Student: The target is the large ribosomal subunit protein eL30 from Euryarchaeota.
Target sequence: MDVNREIKRTVDTGKVILGTNKSINSLKTGNAKMIIYTQNCPKSIKEDILYYSKISSIPILEFGGTSLELGTVCGKPFLVSVMAVMSPGESNILSGGKVYGN
Starting binder, a 94-residue minibinder: SSAYIKEIEKLIDEDKPLEALELLAKVHKEGKVSHLEAYKALLKVLRKYPKSKDEIVYKEAVKVGQKIYKKAIEASPEVSEQAEKLANEWLAEQ

A model of the two together, with the target as the first chain:
Amino acid sequence: MDVNREIKRTVDTGKVILGTNKSINSLKTGNAKMIIYTQNCPKSIKEDILYYSKISSIPILEFGGTSLELGTVCGKPFLVSVMAVMSPGESNILSGGKVYGN
Amino acid sequence: SSAYIKEIEKLIDEDKPLEALELLAKVHKEGKVSHLEAYKALLKVLRKYPKSKDEIVYKEAVKVGQKIYKKAIEASPEVSEQAEKLANEWLAEQ
């Protein structure tokens, strides 16, 4: 899977939430289908994502780059550390995630 | 606002967005405009030229915007907070 291409397809053809607080909220409420976070995401945020992913059985994917690179992949004029996939659209992004503890 | 910001806004109003972006990137890199003034002007381009209207202008604006945003985030907590507010306001309009 080309993760960058599938993220772009998700943004273009699906529905996403961009931003740490809103994305984690969608994870906490069980509304997100997947959470994607960057390597440079703060440790406390990664710990929250892992915890709520296990509870909600929502898959997560660590993006293999920085928040600047993820922002570029999303085509946005800002940095993205965490994003939520609400609908994959035409992408295959959901096949790239893992649910820890299942 | 600076005379450079007024000239950039004039270029945007005259439908010269690539010239506006070129001037904006140059004067921002040279430190002649503040990060927040530059980001506001950048977002004006993105509002007038969404991806559906002109993909070339949109992509160039995104690149310039990321450079300005990164500098704003690095500058101070106060500037970082205002840059994030501006980005969130733009995103909510989309």

Tutor: Everything we discuss, structures and binding effects alike, is computed by a model, not measured in a laboratory.

Student: The starting binder is the current lead, then. What does Tyr58Arg do, in the binder's helix 4?

Tutor: Predicted binding is essentially unchanged, so the replacement is not carried forward. Tyr58's side chain hydrogen-bonds to the backbone of the target's Gly75, and Arg58 keeps that bond. The arginine also sits close to the target's Lys76. Two positive charges repel, which may offset anything its longer side chain offers.

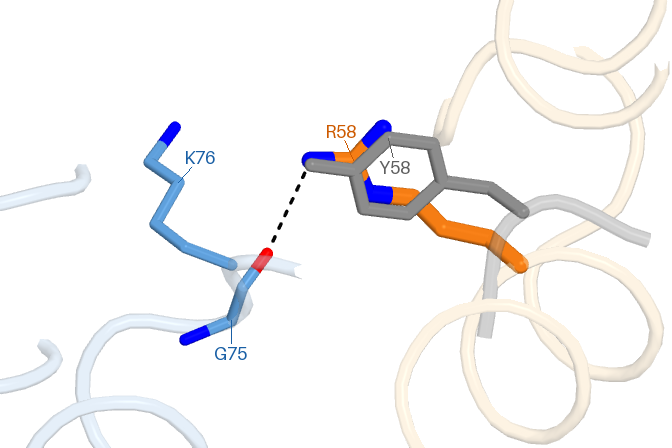
Close-up of Tyr58Arg beside the target's Gly75 and Lys76, with the old side chain gray, the new one orange and target residues blue. Throughout, dashed lines are the polar contacts of just the one model drawn; some don't hold up in repeat predictions, and the text doesn't count them.

Student: And Leu46Lys + Gln66Arg + Leu91Pro, spread over helices 3, 4 and 5?

Tutor: Predicted binding is greatly reduced; the current lead stays. In it, Leu46 rests against the target's Pro77, and Leu91 against Leu18 and Phe78. Gln66 lies along Leu68 and Pro77 while hydrogen-bonding to Thr72 and the backbone of Lys76. The model finds no dependable placement for the mutant, so its new contacts are unknown. Proline tends to disrupt helices and lysine is a poor match for Pro77, but the three effects can't be separated.

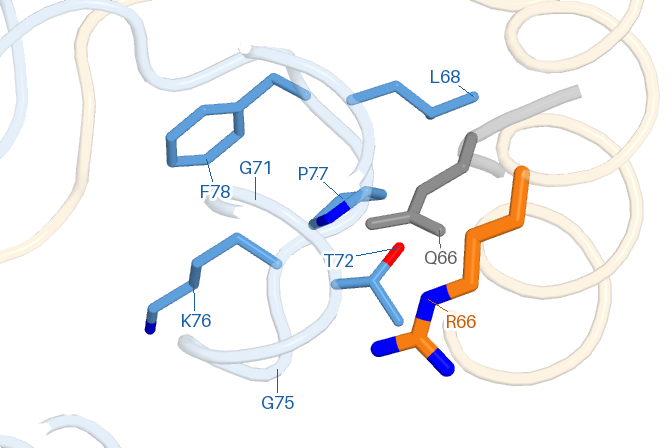
Close-up of Gln66Arg among target residues including Leu68, Thr72, Lys76 and Pro77.

Student: Tyr39Trp is a single replacement in helix 3, one aromatic for another. How does it fare?

Tutor: Predicted binding is greatly reduced, and Tyr39 stays. Its side chain hydrogen-bonds to the backbone of the target's Pro77. With Trp39 the model no longer settles on a binding arrangement. Tryptophan is bulkier and lacks the hydroxyl, so either difference could be to blame.

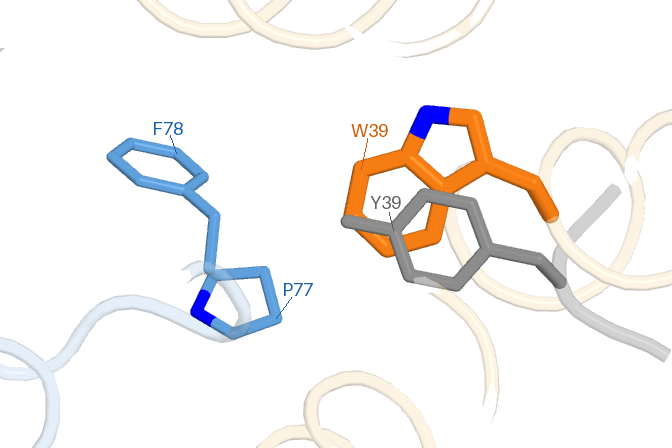
Close-up of Tyr39Trp near the target's Pro77 and Phe78.

Student: What about Leu46Val + Tyr69Val, in helices 3 and 4?

Tutor: This mutant, too, has greatly reduced predicted binding and is dropped. Leu46 covers Pro77, while Tyr69 lies against the target's Phe78 and Leu79. Valine is smaller than either, so lost contact area is a plausible reason. The mutant's own pose is too uncertain to confirm that, or to say which replacement matters more.

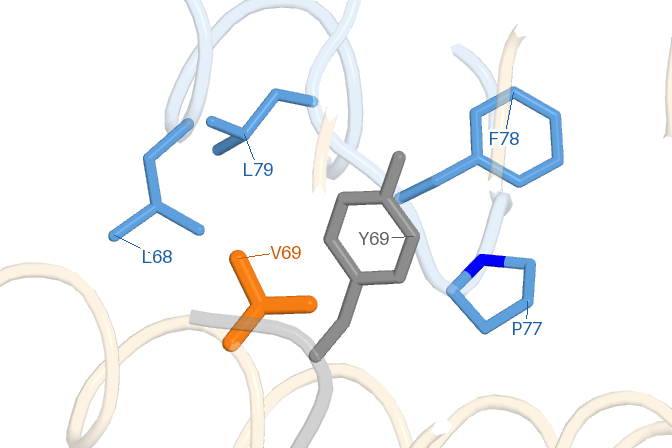
Close-up of Tyr69Val beside the target's Leu68, Pro77, Phe78 and Leu79.

Student: Next comes Lys51Tyr + Ala87Met, one in a loop and one in helix 5.

Tutor: Predicted binding is greatly reduced, so neither is kept. Lys51 makes only slight contact with the target's Asp12, whereas Ala87 sits directly against Phe78. No trustworthy pose emerges for the mutant. Methionine is much larger than alanine and may crowd Phe78, though Lys51Tyr could also contribute.

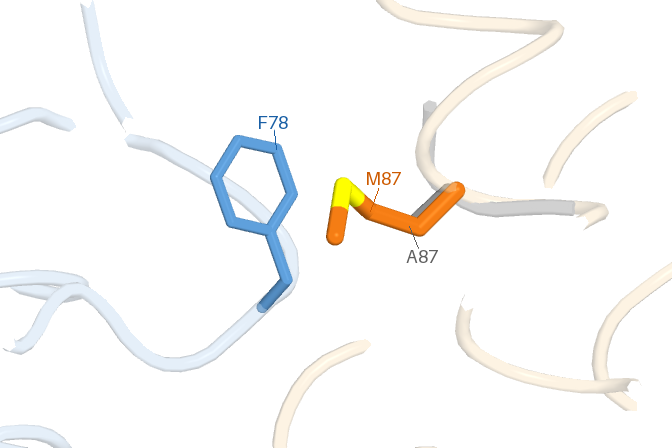
Close-up of Ala87Met against the target's Phe78.

Student: Try Tyr39Arg + Gly65Glu + Trp90Ile, in helices 3, 4 and 5.

Tutor: Predicted binding is greatly reduced, and the current lead is unchanged. It has Tyr39 bonded to the backbone of Pro77, Gly65 only grazing Pro77, and Trp90 spread over the target's Lys76, Pro77 and Phe78. Isoleucine is smaller than tryptophan and not aromatic, which probably costs coverage. With three replacements and no reliable pose, the blame can't be divided.

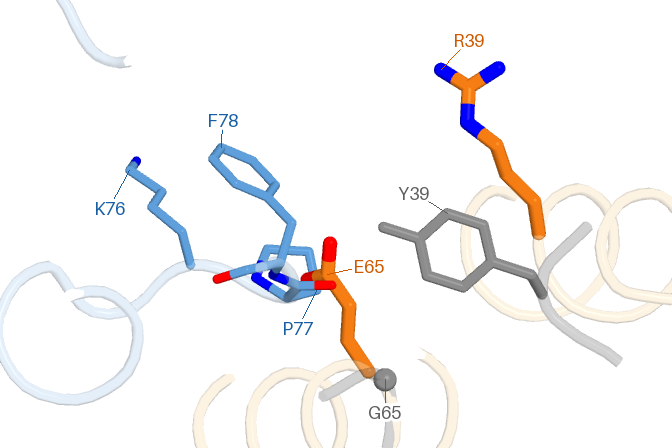
Close-up of Tyr39Arg and Gly65Glu, laid onto the earlier design's pose, near the target's Lys76, Pro77 and Phe78.

Student: Suppose Trp90 becomes another aromatic instead: Trp90Phe, alone.

Tutor: Predicted binding is reduced, though less drastically, and Trp90 stays. Phe90 still meets Phe78 but gives up Lys76 and Pro77. Elsewhere, Tyr58 switches its hydrogen bond from the backbone of Gly75 to Lys76, and Gln66 loses Leu68 and Thr72. Tyr69 gains Pro77 and Ile73 gains Leu68. The smaller ring probably covers too little of the loop.

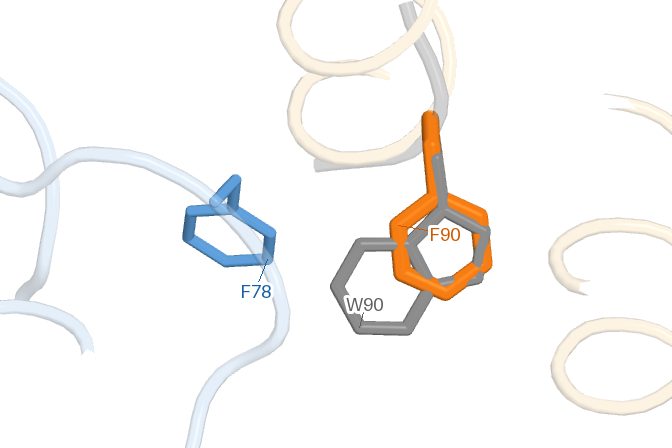
Close-up of Trp90Phe at the target's Phe78, with the old binder laid onto the new pose.

Student: How about Leu43Thr + Val62Ala + Leu91Glu, in helices 3, 4 and 5?

Tutor: Predicted binding is greatly reduced, and all three are set aside. Leu43 has only a light contact with Pro77; Val62 lies on Gly75 and Lys76, and Leu91 on Leu18 and Phe78. The mutant's placement can't be trusted. Putting a charge where Leu91 meets nonpolar residues may hurt, but this mutant doesn't isolate it.

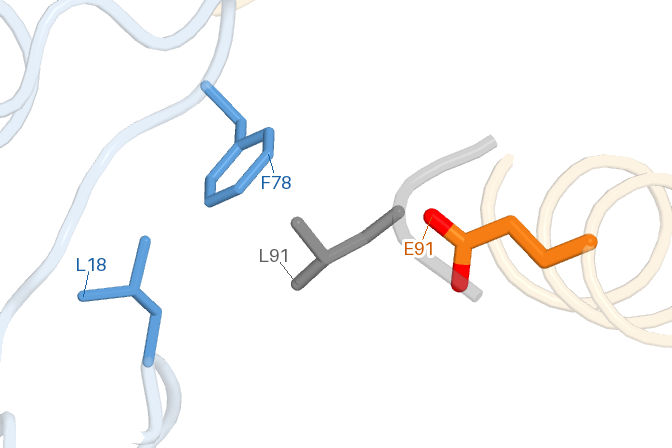
Close-up of Leu91Glu, laid onto the earlier design's pose, near the target's Leu18 and Phe78.

Student: Then Trp90Tyr + Leu91Phe, neighbors in helix 5?

Tutor: Predicted binding is greatly reduced; the lead keeps Trp90 and Leu91. Between them, these cover the target's Leu18, Lys76, Pro77 and Phe78. The model offers no firm pose for the pair of new rings. Tyrosine is smaller than tryptophan and phenylalanine bulkier than leucine, so the fit may suffer at both places.

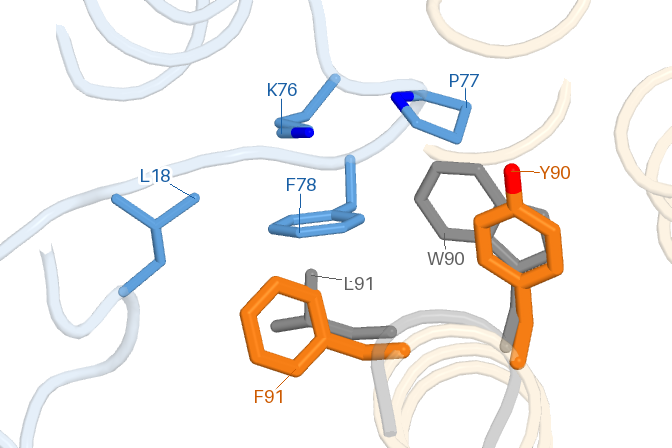
Close-up of Trp90Tyr and Leu91Phe, laid onto the earlier design's pose, near the target's Leu18, Lys76, Pro77 and Phe78.

Student: Tyr39Phe + Leu43Arg, both in helix 3?

Tutor: Predicted binding is greatly reduced, so both are rejected. Phenylalanine lacks the hydroxyl, so it can't make Tyr39's side-chain hydrogen bond to the Pro77 backbone. That is a likely cost, but Leu43Arg also puts a charge beside Pro77, and the mutant's pose is unresolved.

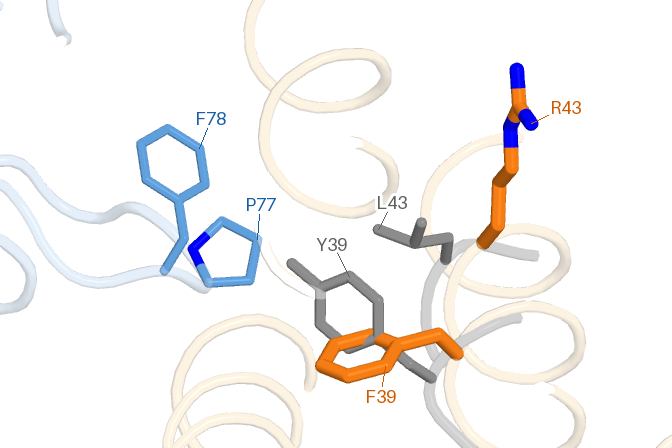
Close-up of Tyr39Phe and Leu43Arg, laid onto the earlier design's pose, near the target's Pro77 and Phe78.

Student: Tyr39Arg appeared earlier in a trio. What happens when it stands alone?

Tutor: Predicted binding is greatly reduced by this one replacement, and Tyr39 remains. Arginine can form hydrogen bonds, yet the model finds no convincing pose in which it takes over Tyr39's role at Pro77. Its charge and flexibility may suit this spot poorly.

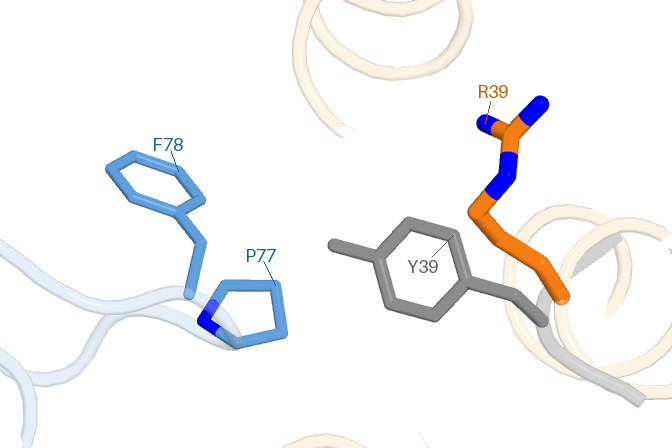
Close-up of Tyr39Arg, laid onto the earlier design's pose, near the target's Pro77 and Phe78.

Student: Leu42Phe + Leu43Phe would put two larger side chains in helix 3.

Tutor: Predicted binding is reduced, and neither is adopted. Both leucines touch Pro77 only lightly, and both phenylalanines press against it more fully. The listed contacts therefore don't explain the loss; a larger contact isn't automatically a better one.

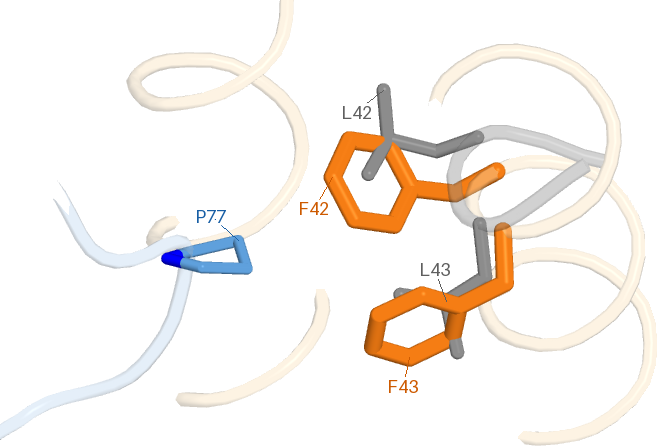
Close-up of Leu42Phe and Leu43Phe at the target's Pro77.

Student: Now Tyr69Phe + Glu84Gln + Leu91Glu, in helices 4 and 5.

Tutor: Predicted binding is improved, and all three carry forward into a new current lead. Phe69 keeps Tyr69's contacts with Phe78 and Leu79. Glu84 had no steady partner, whereas Gln84 lies against Leu79 and hydrogen-bonds to its backbone. Glu91 keeps Phe78 but loses Leu18. Elsewhere, Val62 gains Pro77, and Lys70 and Ile73 gain Leu68, while Leu46, Tyr58 and Gln66 each lose a contact. Gln84's new contacts may help, but no replacement is isolated.

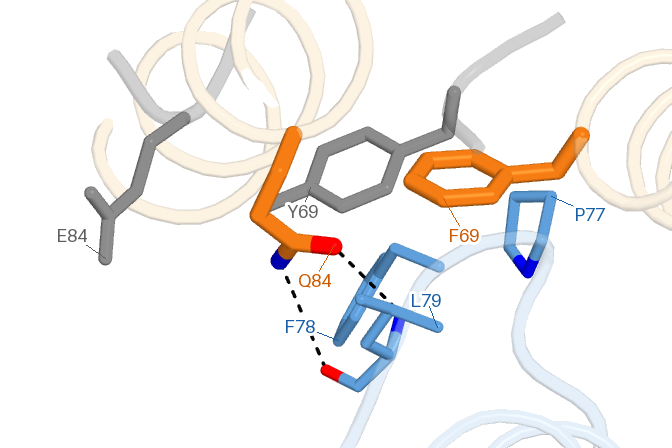
Close-up of Tyr69Phe and Glu84Gln near the target's Pro77, Phe78 and Leu79.

Student: On that lead, what does Asp13Glu + Val62Ala do, in helices 1 and 4?

Tutor: Predicted binding is improved again, and both replacements are kept. Residue 13 has no steady target contact before or after, and its negative charge is preserved. Val62 touches Gly75, Lys76 and Pro77; Ala62 keeps only Pro77. Meanwhile Leu46 and Phe69 both gain Pro77. Perhaps the smaller alanine lets them sit closer, though the two replacements weren't separated.

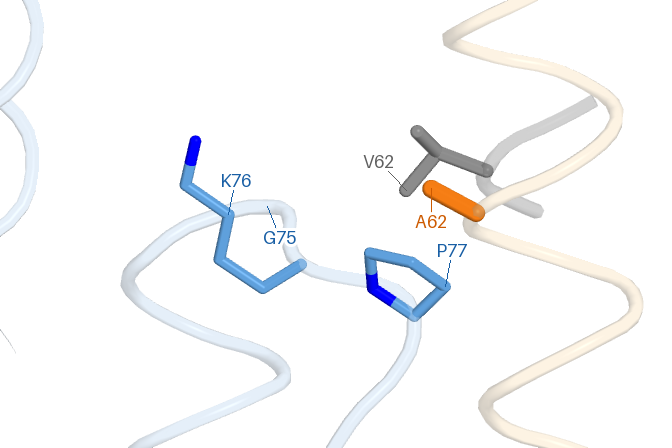
Close-up of Val62Ala near the target's Gly75, Lys76 and Pro77.

Student: Glu91Met is next, a single replacement in helix 5.

Tutor: Predicted binding is improved, and Met91 joins the current lead. Both side chains rest against Phe78, so the contact list alone doesn't separate them. A nonpolar methionine probably suits that aromatic ring better than a charged glutamate.

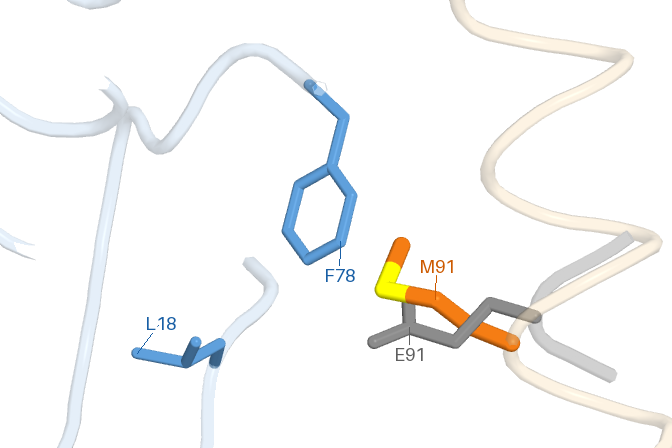
Close-up of Glu91Met near the target's Leu18 and Phe78.

Student: And Phe69Tyr + Ile73Phe + Ala87Met, in helices 4 and 5?

Tutor: Predicted binding is greatly reduced, so the lead holds. In it, Phe69 covers Pro77, Phe78 and Leu79, Ile73 meets Leu68, and Ala87 meets Phe78. The mutant has no dependable pose. Added bulk at 73 and 87 may be hard to fit, but the causes remain tangled.

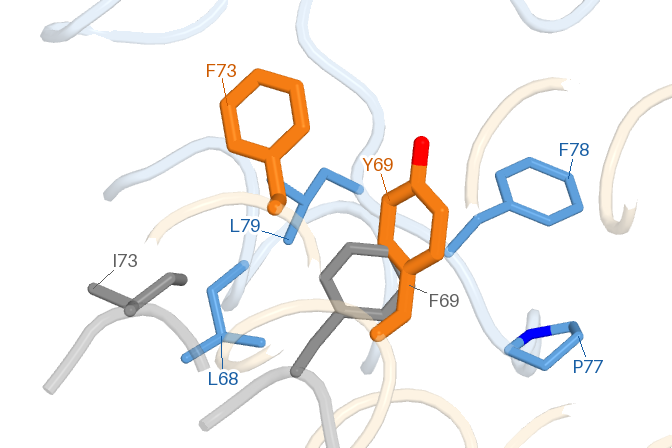
Close-up of Phe69Tyr and Ile73Phe near the target's Leu68, Pro77, Phe78 and Leu79.

Student: Which design ends up best?

Tutor: The Glu91Met mutant, which also carries Glu13, Ala62, Phe69 and Gln84. Its predicted binding is greatly improved over the starting binder.
Best design: SSAYIKEIEKLIEEDKPLEALELLAKVHKEGKVSHLEAYKALLKVLRKYPKSKDEIVYKEAAKVGQKIFKKAIEASPEVSEQAQKLANEWMAEQ

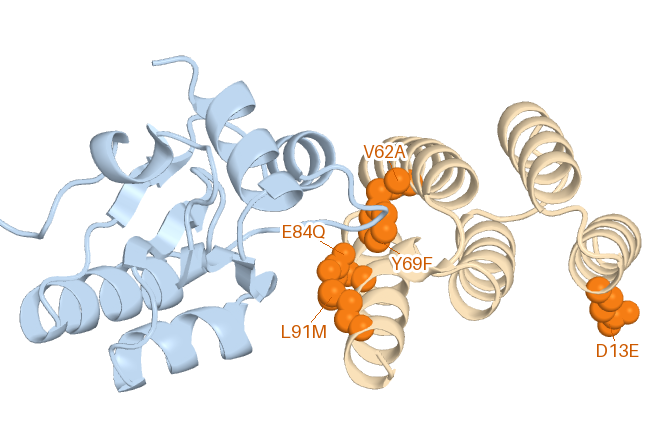
The whole complex, with the target pale blue, the binder pale orange and side chains that differ from the start shown as orange spheres.

Student: So what does this target want from a binder?

Tutor: The predictions favor a mostly nonpolar surface around the target's Pro77, Phe78 and Leu79, with a few well-placed hydrogen bonds.

Keep Tyr39: tryptophan and arginine each fail alone, and phenylalanine fails alongside Leu43Arg. Keep Trp90 for its broad cover, since even phenylalanine reduces predicted binding. At 91, methionine is favored over glutamate; leucine was never compared with methionine directly.

Other lessons are less certain because replacements came together. Phe69, Gln84 and Ala62 all arrive in improved mutants, yet Val62Ala also appears in a failed one. Leu46 and Gln66 are best left alone, as is small Ala87, whose change to methionine appears in two failures. Position 58 tolerates arginine without benefit.

Avoid trimming the large side chains that cover the loop, adding bulk at 42 and 43, or assuming that more contact means stronger predicted binding.